Redesigning an antibody Fv against dihydrofolate reductase

A glutamate in a beta strand of dihydrofolate reductase, our target, accepts hydrogen bonds from the antibody's CDR-H1 and CDR-H3 loops. Around it lies a mixture of acidic and hydrophobic side chains.

Target sequence: MVELVSVAAVADNGVIGDDGELPWPSIPEDKRQYRDRTADHPVILGRTTFESMLDDLPGSAQIVLSRSVDSVEVDSARVAADVDEAVAIAESLDADTAYVIGGGAIYELFQPHVDRMALSRVHGEYEGDTTYPDWDEADWELIESTEYDRFTLEEWVRVDGEDDAEDADDPDDLTGAS

Starting antibody: VH: QVQLQESGPGLVKPSETLSLTCTVSGFSVTKRNWHWVRQAPGKGLEWLGVINFSGSTHYNTPFTSRLTISVDTSKNQFSLKLSSVTAADTAVYYCARSRAGAFDHWGQGTLVTVSS VL: EIVLTQSPDFQSVTPKEKVTITCRASQSVSSFLHWYQQKPDQSPKLLIKHATTLESGIPSRFSGSGSGTDFTLTINSLEAEDAATYYCQQSRRFPFTFGQGTKLEIK

The two are predicted to dock like this:
Amino acid sequence: MVELVSVAAVADNGVIGDDGELPWPSIPEDKRQYRDRTADHPVILGRTTFESMLDDLPGSAQIVLSRSVDSVEVDSARVAADVDEAVAIAESLDADTAYVIGGGAIYELFQPHVDRMALSRVHGEYEGDTTYPDWDEADWELIESTEYDRFTLEEWVRVDGEDDAEDADDPDDLTGAS
Amino acid sequence: QVQLQESGPGLVKPSETLSLTCTVSGFSVTKRNWHWVRQAPGKGLEWLGVINFSGSTHYNTPFTSRLTISVDTSKNQFSLKLSSVTAADTAVYYCARSRAGAFDHWGQGTLVTVSS
Amino acid sequence: EIVLTQSPDFQSVTPKEKVTITCRASQSVSSFLHWYQQKPDQSPKLLIKHATTLESGIPSRFSGSGSGTDFTLTINSLEAEDAATYYCQQSRRFPFTFGQGTKLEIK
Repeated sequence: MVELVSVAAVADNGVIGDDGELPWPSIPEDKRQYRDRTADHPVILGRTTFESMLDDLPGSAQIVLSRSVDSVEVDSARVAADVDEAVAIAESLDADTAYVIGGGAIYELFQPHVDRMALSRVHGEYEGDTTYPDWDEADWELIESTEYDRFTLEEWVRVDGEDDAEDADDPDDLTGAS
Repeated sequence: QVQLQESGPGLVKPSETLSLTCTVSGFSVTKRNWHWVRQAPGKGLEWLGVINFSGSTHYNTPFTSRLTISVDTSKNQFSLKLSSVTAADTAVYYCARSRAGAFDHWGQGTLVTVSS
Repeated sequence: EIVLTQSPDFQSVTPKEKVTITCRASQSVSSFLHWYQQKPDQSPKLLIKHATTLESGIPSRFSGSGSGTDFTLTINSLEAEDAATYYCQQSRRFPFTFGQGTKLEIK
């Protein structure tokens, strides 16, 4: 089972992009963290994001979401039409973890499916046309927080379903997949 | 049916280590996040720290040098050690479980008095 | 560290009145704000989670509202058993923090 993890830099007001670019000046520490995190794992991204990174592709493989093309001209890249196909490709690569790296439409598409979020909360508010998808705080728990000069790196984990919340009232049903 | 119960000495001498154990029944200590919270007599609630299901710990700032939270999965317990105690550490100590940041289950609390 | 400031510190109320308690955060906690009731010599009890969600088994006269920095706990028709101290708590950032508490007394 492949663990899906969204990786994003998000301003205080939720903005992640403006006219196809990051709205803030370069943050080398965040870029290094991002590259180190993804280096030995497949990344899942949209076609536009993929094309913007052709000079320096992240991850050990690129799983490009597209319904308009069947293939791309990069040996490390694979095309997936939807979430299920992207996961299947990651499994065929023997990956334990795949990182969802955007853009905005891809974050939204994968949000119901990701197990963790690694969010670089860029300090301050920025103007932009693209935001990180909303997420329900009841479904997520903060497990790590690291302060940097220009951002706070947060690790969030999806809380097990409502069945685990109800385990407080029904402990004897632990023998099944309840 | 999830139940948490604090245990440990109710009296601790100054400069010694306060040691408490929370026994969890009806739920695995490996699946959620487990906290210690205290309340000095007549005062409000003070969060001490957490051990996450991943084994990660976070401690409130005044306690980072004195507090250790650990888990014993074989006994389904988690524990608190607070070193170098003073009278200011006299409080009722609660263990608690969190789900998505909310403390949905609490122990009954145990009073620990620091006195010579 | 996120400071939570509750208002009022104390309130004396009569049964059946509407009671409002506020919690103000020093920086945004989004909806990671929770409310607890504590009666004398008892453990705290979760009332409201994630700003607005009523915990199972809590009477519907309790409700929560707000997001970001300003939050409110409302008791729409106070009952005598509601005399207690109420706390807000945030879980948006470590360290987790509590408000200083609001004590409600029955006249």

Every structure and every effect on binding here comes from computation, not experiment. Antibody residues carry H: (heavy) or L: (light), target residues have no prefix, and numbering is sequential along each chain. Each step modifies the best design so far, called the parent sequence.

Step 1. H:Asn52 changes to His and H:Ala100 to Gly. The asparagine, in CDR-H2, rests on Ile143 and hydrogen-bonds to its backbone. The alanine, in CDR-H3, lies against Ala138 while its own backbone bonds to Glu141. The predicted effect is a large impairment. No reliable pose emerges, and neither replacement can be blamed alone, so the parent sequence stays.

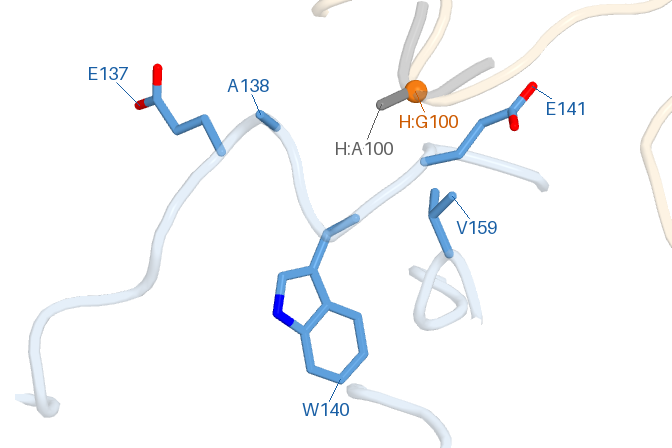
H:Ala100 to Gly, with the old side chain gray, the new residue orange, and target residues including Ala138 and Glu141 blue. Here and below, any dashes link polar atoms that lie close in one sampled model; the description keeps to bonds found in a majority of the models.

Step 2. H:Gly26 changes to Ile and L:Phe94 to Met. The CDR-H1 glycine grazes Asp167, and the CDR-L3 phenylalanine covers Leu142 and Ile143. This binder is predicted to match the parent sequence and is not kept. Isoleucine makes only glancing contact, while methionine extends the packing to Glu144 and Ser145. The pose shifts and H:His58 loses its hydrogen bonds, so gains and losses may cancel.

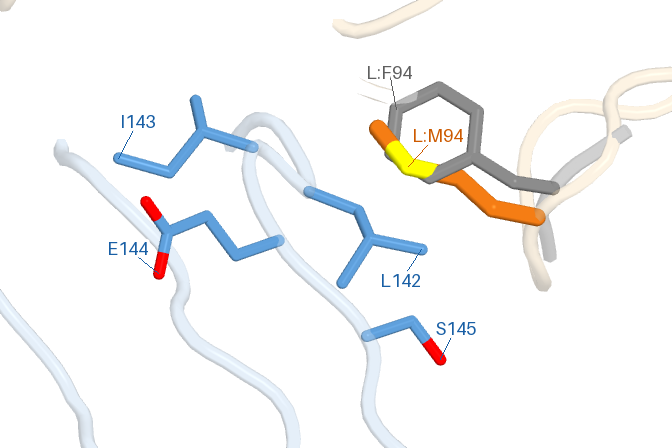
L:Phe94 to Met beside target Leu142, Ile143, Glu144 and Ser145.

Step 3. H:Asn33, which hydrogen-bonds to Glu141 from CDR-H1, changes to Lys. In silico, affinity declines sharply relative to the parent sequence. The variant cannot be placed with confidence and is dropped. Although lysine complements glutamate in charge, it is probably too long for this spot.

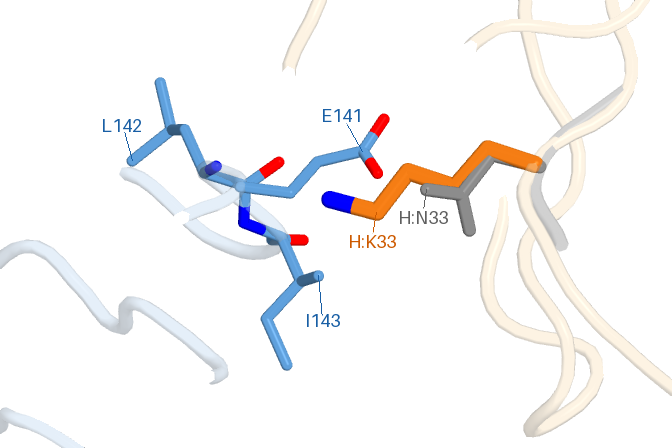
H:Asn33 to Lys, overlaid on the parent's pose near target Glu141, Leu142 and Ile143.

Step 4. H:Asn52 changes to Leu and H:Ala100 to Met. The former holds Ile143, and the latter meets Ala138 and Glu141. Modelling points to a severe impairment, and both are discarded. There is no dependable structure to inspect. Leucine's side chain cannot hydrogen-bond and methionine needs more room, so either could be responsible.

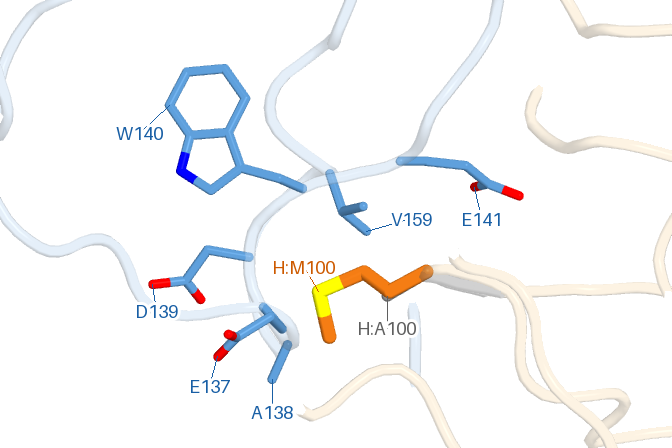
H:Ala100 to Met, overlaid on the parent's pose near target Ala138, Glu141 and Val159.

Step 5. H:Thr30 changes to Asn and H:Phe53 to Ile. The CDR-H1 threonine has no lasting target contact, while the CDR-H2 phenylalanine leans on Val157. This binder is predicted to outbind the parent sequence, and both replacements carry forward. H:Asn30 stays clear of the target and H:Ile53 only brushes Val157, so the contacts do not explain the gain.

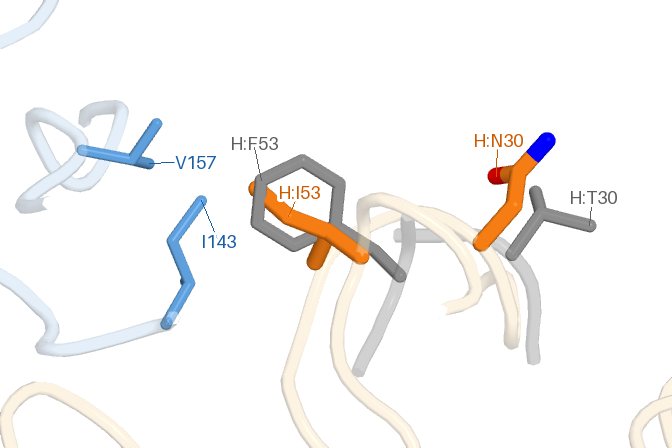
H:Phe53 to Ile and H:Thr30 to Asn, with target Ile143 and Val157.

Step 6. H:His58 changes to Asn and H:His105 to Lys. The first, in CDR-H2, bonds to the Ile143 backbone and to Glu144, against which it also packs. The second, in CDR-H3, has no regular target partner. Computed affinity is on par with the parent sequence, which stays. Asparagine preserves the backbone bond and lysine skims Asp164. Both H:Asn58 and H:Ser56 let go of Glu144, suggesting that those contacts are dispensable.

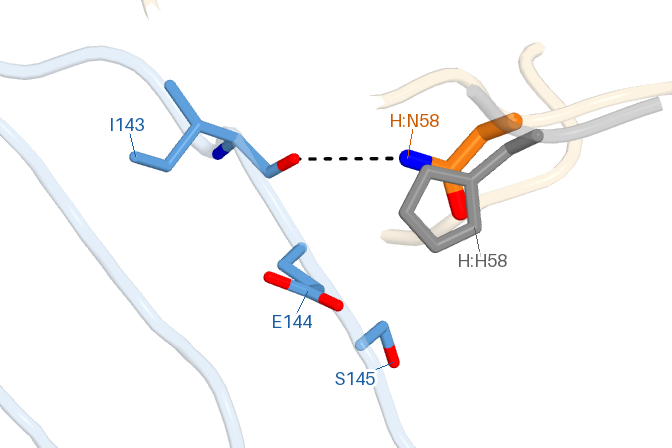
H:His58 to Asn beside target Ile143, Glu144 and Ser145.

Step 7. H:Asn33 changes to Lys and L:Phe32 to Tyr. The asparagine touches and bonds to Glu141, and the CDR-L1 phenylalanine sits against Glu137 and Trp156. A large impairment is predicted, and the pair is dropped. No credible pose results. The lysine alone does comparable harm in step 3, so tyrosine's effect remains unknown.

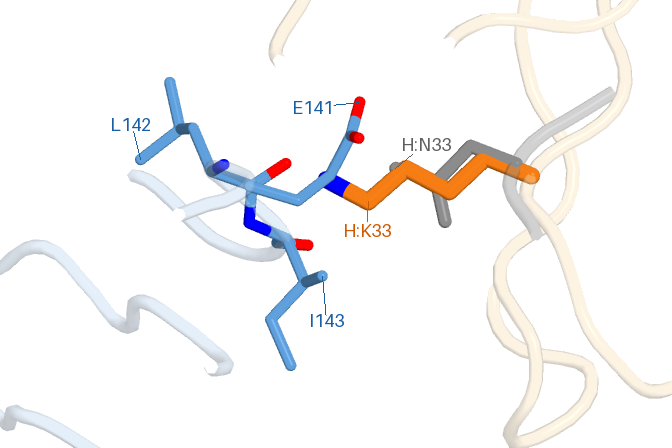
H:Asn33 to Lys, superimposed on the parent's pose with target Glu141, Leu142 and Ile143.

Step 8. H:Ile53, which brushes Val157, changes to Val, and H:Ser56, which bonds to Glu144 from CDR-H2, changes to Gly. The binder is expected to match the parent sequence and is set aside. Neither smaller residue keeps hold of the target, again suggesting that the serine's bond contributes little.

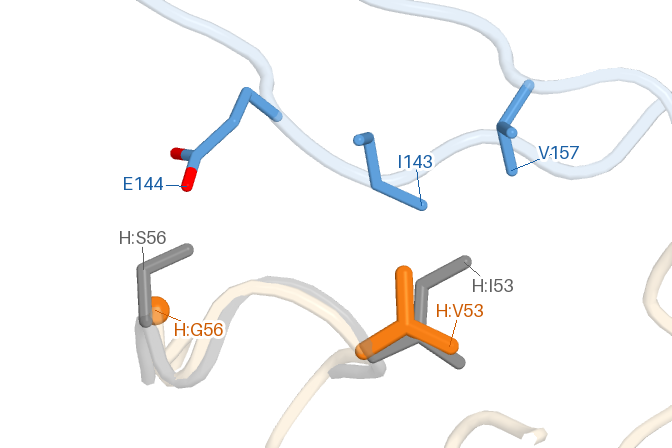
H:Ser56 to Gly and H:Ile53 to Val, with target Ile143, Glu144 and Val157.

Step 9. H:Ser54, a CDR-H2 residue just within reach of Glu144, changes to Tyr. In silico, affinity improves over the parent sequence, and the tyrosine is kept. Its ring settles on Ile143, probably burying hydrophobic surface that serine leaves exposed. Elsewhere, H:Arg32 gains a salt bridge to Asp163 and H:Asn33 bonds to the Leu142 backbone.

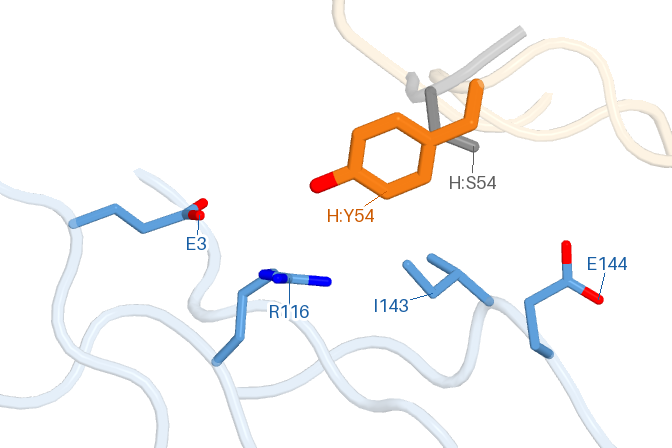
H:Ser54 to Tyr among target Glu3, Arg116, Ile143 and Glu144.

Step 10. H:Arg32, the CDR-H1 partner of Asp163, changes to Pro, and H:Ala100, against Ala138 and Glu141, changes to Ile. The prediction is a large impairment, so neither stays. The salt bridge disappears. Isoleucine reaches Val159, but H:Asn33 loses its Leu142 bond and H:Asn52 its packing against Ile143. Lost charge, a stiffened loop or added bulk could each contribute.

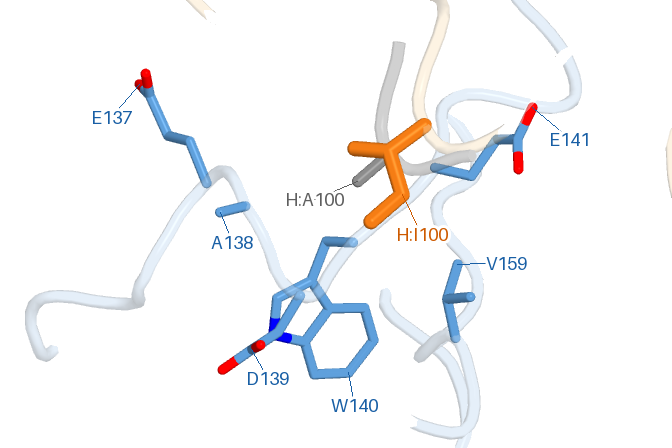
H:Ala100 to Ile near target Ala138, Glu141 and Val159.

Step 11. L:Phe94, now lying across Leu142, Ile143 and Glu144, changes to Ile. The binder is predicted to underperform the parent sequence and is dropped. Isoleucine reaches Ser145 but misses Ile143, and H:Asn33 loses its Leu142 bond. A short, branched side chain may follow this strand less well than a ring or the flexible methionine of step 2.

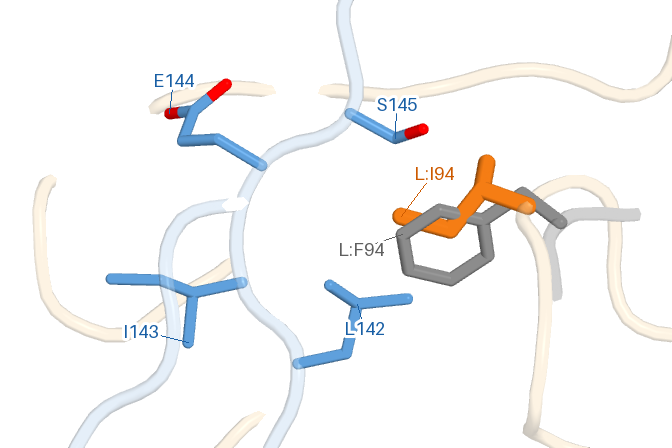
L:Phe94 to Ile beside target Leu142, Ile143, Glu144 and Ser145.

Step 12. H:Ala100, resting on Ala138 with its backbone bonded to Glu141, changes to Arg. Computed affinity falls far below that of the parent sequence, so alanine stays. Arginine adds bonds to the Ala138 and Asp160 backbones and packs against Asp139 and Val159. However, the pose shifts, and H:Asn33 and H:Asn52 suffer the same losses as in step 10. Bulk here seems to dislodge the neighboring loops.

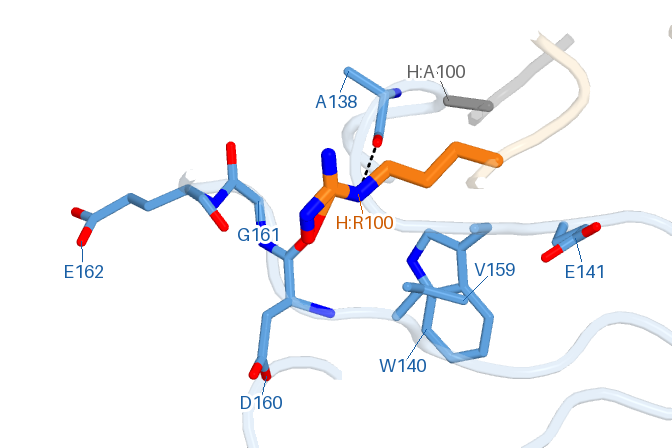
H:Ala100 to Arg near target Ala138, Glu141, Val159 and Asp160.

Step 13. In CDR-H1, H:Ser28 changes to Pro and H:Trp34 to Arg. The serine grazes Asp167, and the tryptophan makes no persistent target contact. The calculation indicates a probable improvement, and both carry forward. Neither new residue engages the target, though L:His50 gains packing against Glu137. Direct contacts offer no explanation, but loop shape or added positive charge near an acidic target might help.

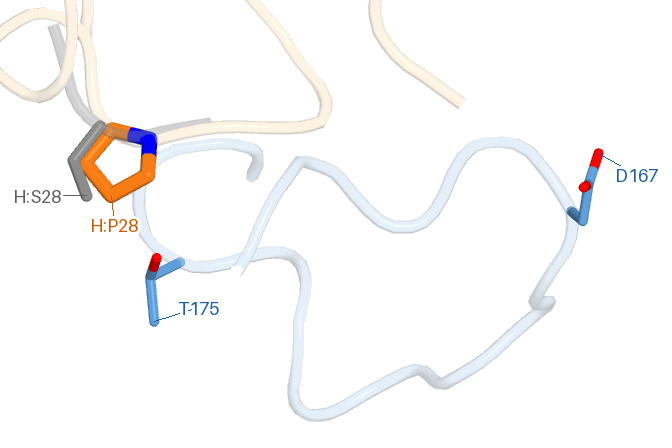
H:Ser28 to Pro with target Asp167 and Thr175.

Step 14. H:Asn52 changes to Phe and H:Ser56 to Pro. Both currently bond to Glu144, and the asparagine also holds Ile143 by packing and a backbone bond. The binder is predicted to underperform the parent sequence badly and is discarded. Both newcomers press on Ile143, but those hydrogen bonds vanish, as does the H:Arg32 salt bridge. Nonpolar contact apparently cannot replace the polar network, though the two effects are inseparable.

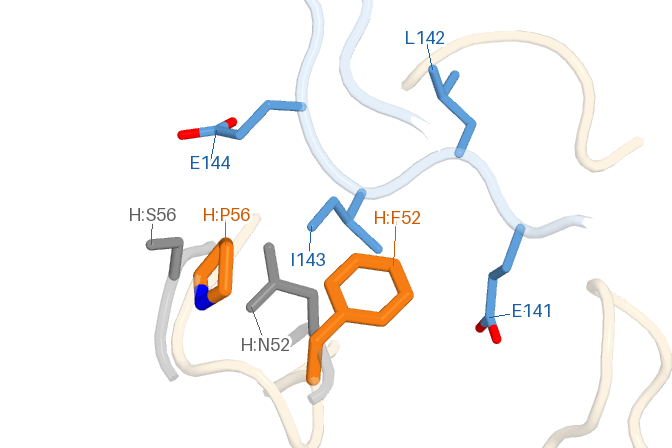
H:Asn52 to Phe and H:Ser56 to Pro along target Glu141 through Glu144.

Step 15. H:Gly26, now without a stable target contact, changes to Asp. In silico, affinity is level with the parent sequence, which is retained. Aspartate also finds no partner, consistent with a tolerant position outside the interface.

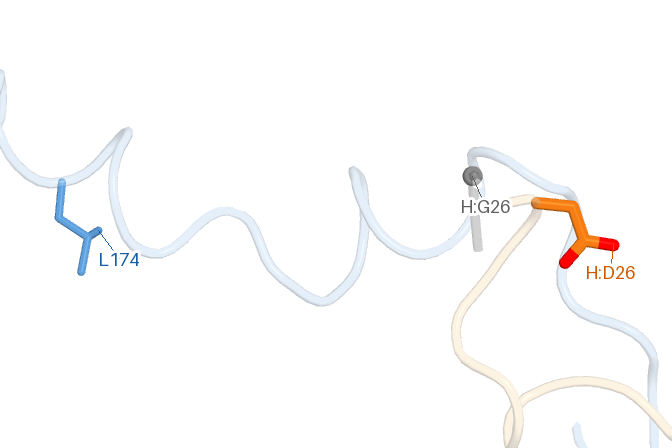
H:Gly26 to Asp with target Leu174.

Step 16. H:Ser98, bonded to Glu141 from CDR-H3, changes to Ala, and L:Phe96, skimming Leu142 from CDR-L3, changes to Met. The predicted effect is a wash, and neither is adopted. Alanine loses the bond and methinine sits clear of the target. Other contacts to Glu141 may suffice.

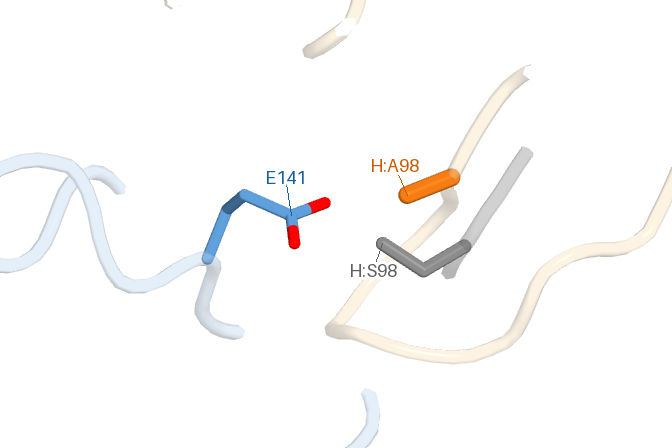
H:Ser98 to Ala beside target Glu141.

The best design comes from step 13 and combines H:Ser28 to Pro, H:Thr30 to Asn, H:Trp34 to Arg, H:Phe53 to Ile and H:Ser54 to Tyr. It is predicted to bind far better than the start, with a confidently modelled interface.

Final antibody: VH: QVQLQESGPGLVKPSETLSLTCTVSGFPVNKRNRHWVRQAPGKGLEWLGVINIYGSTHYNTPFTSRLTISVDTSKNQFSLKLSSVTAADTAVYYCARSRAGAFDHWGQGTLVTVSS VL: EIVLTQSPDFQSVTPKEKVTITCRASQSVSSFLHWYQQKPDQSPKLLIKHATTLESGIPSRFSGSGSGTDFTLTINSLEAEDAATYYCQQSRRFPFTFGQGTKLEIK

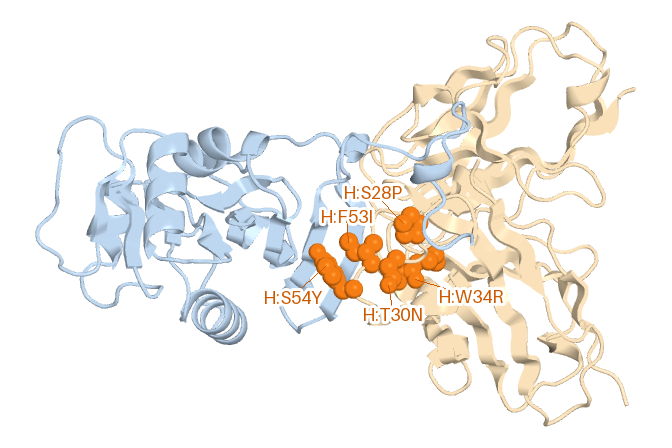
The final complex, with the target pale blue, the antibody pale orange, and side chains that differ from the start as orange spheres.

The predictions favor a binder that fits closely along the strand from Glu141 to Ser145. That means compact polar side chains at H:Asn33 and probably H:Asn52 to bond with the target's backbone, a small residue at H:Ala100, and broad hydrophobic cover from H:Tyr54 and L:Phe94. At the margins of the final model, L:Phe32 meets Trp135 and Trp156, while H:Arg32, H:Arg97 and H:Arg99 pair with Asp163, and L:Arg92 and L:Arg93 with Glu154.

The predictions disfavor lysine in place of H:Asn33, bulk in place of H:Ala100 and isoleucine in place of L:Phe94. Every variant lacking H:Asn52 also fares poorly, though none isolates that change. Extra contacts or complementary charges are best avoided when they disturb the fit along the strand.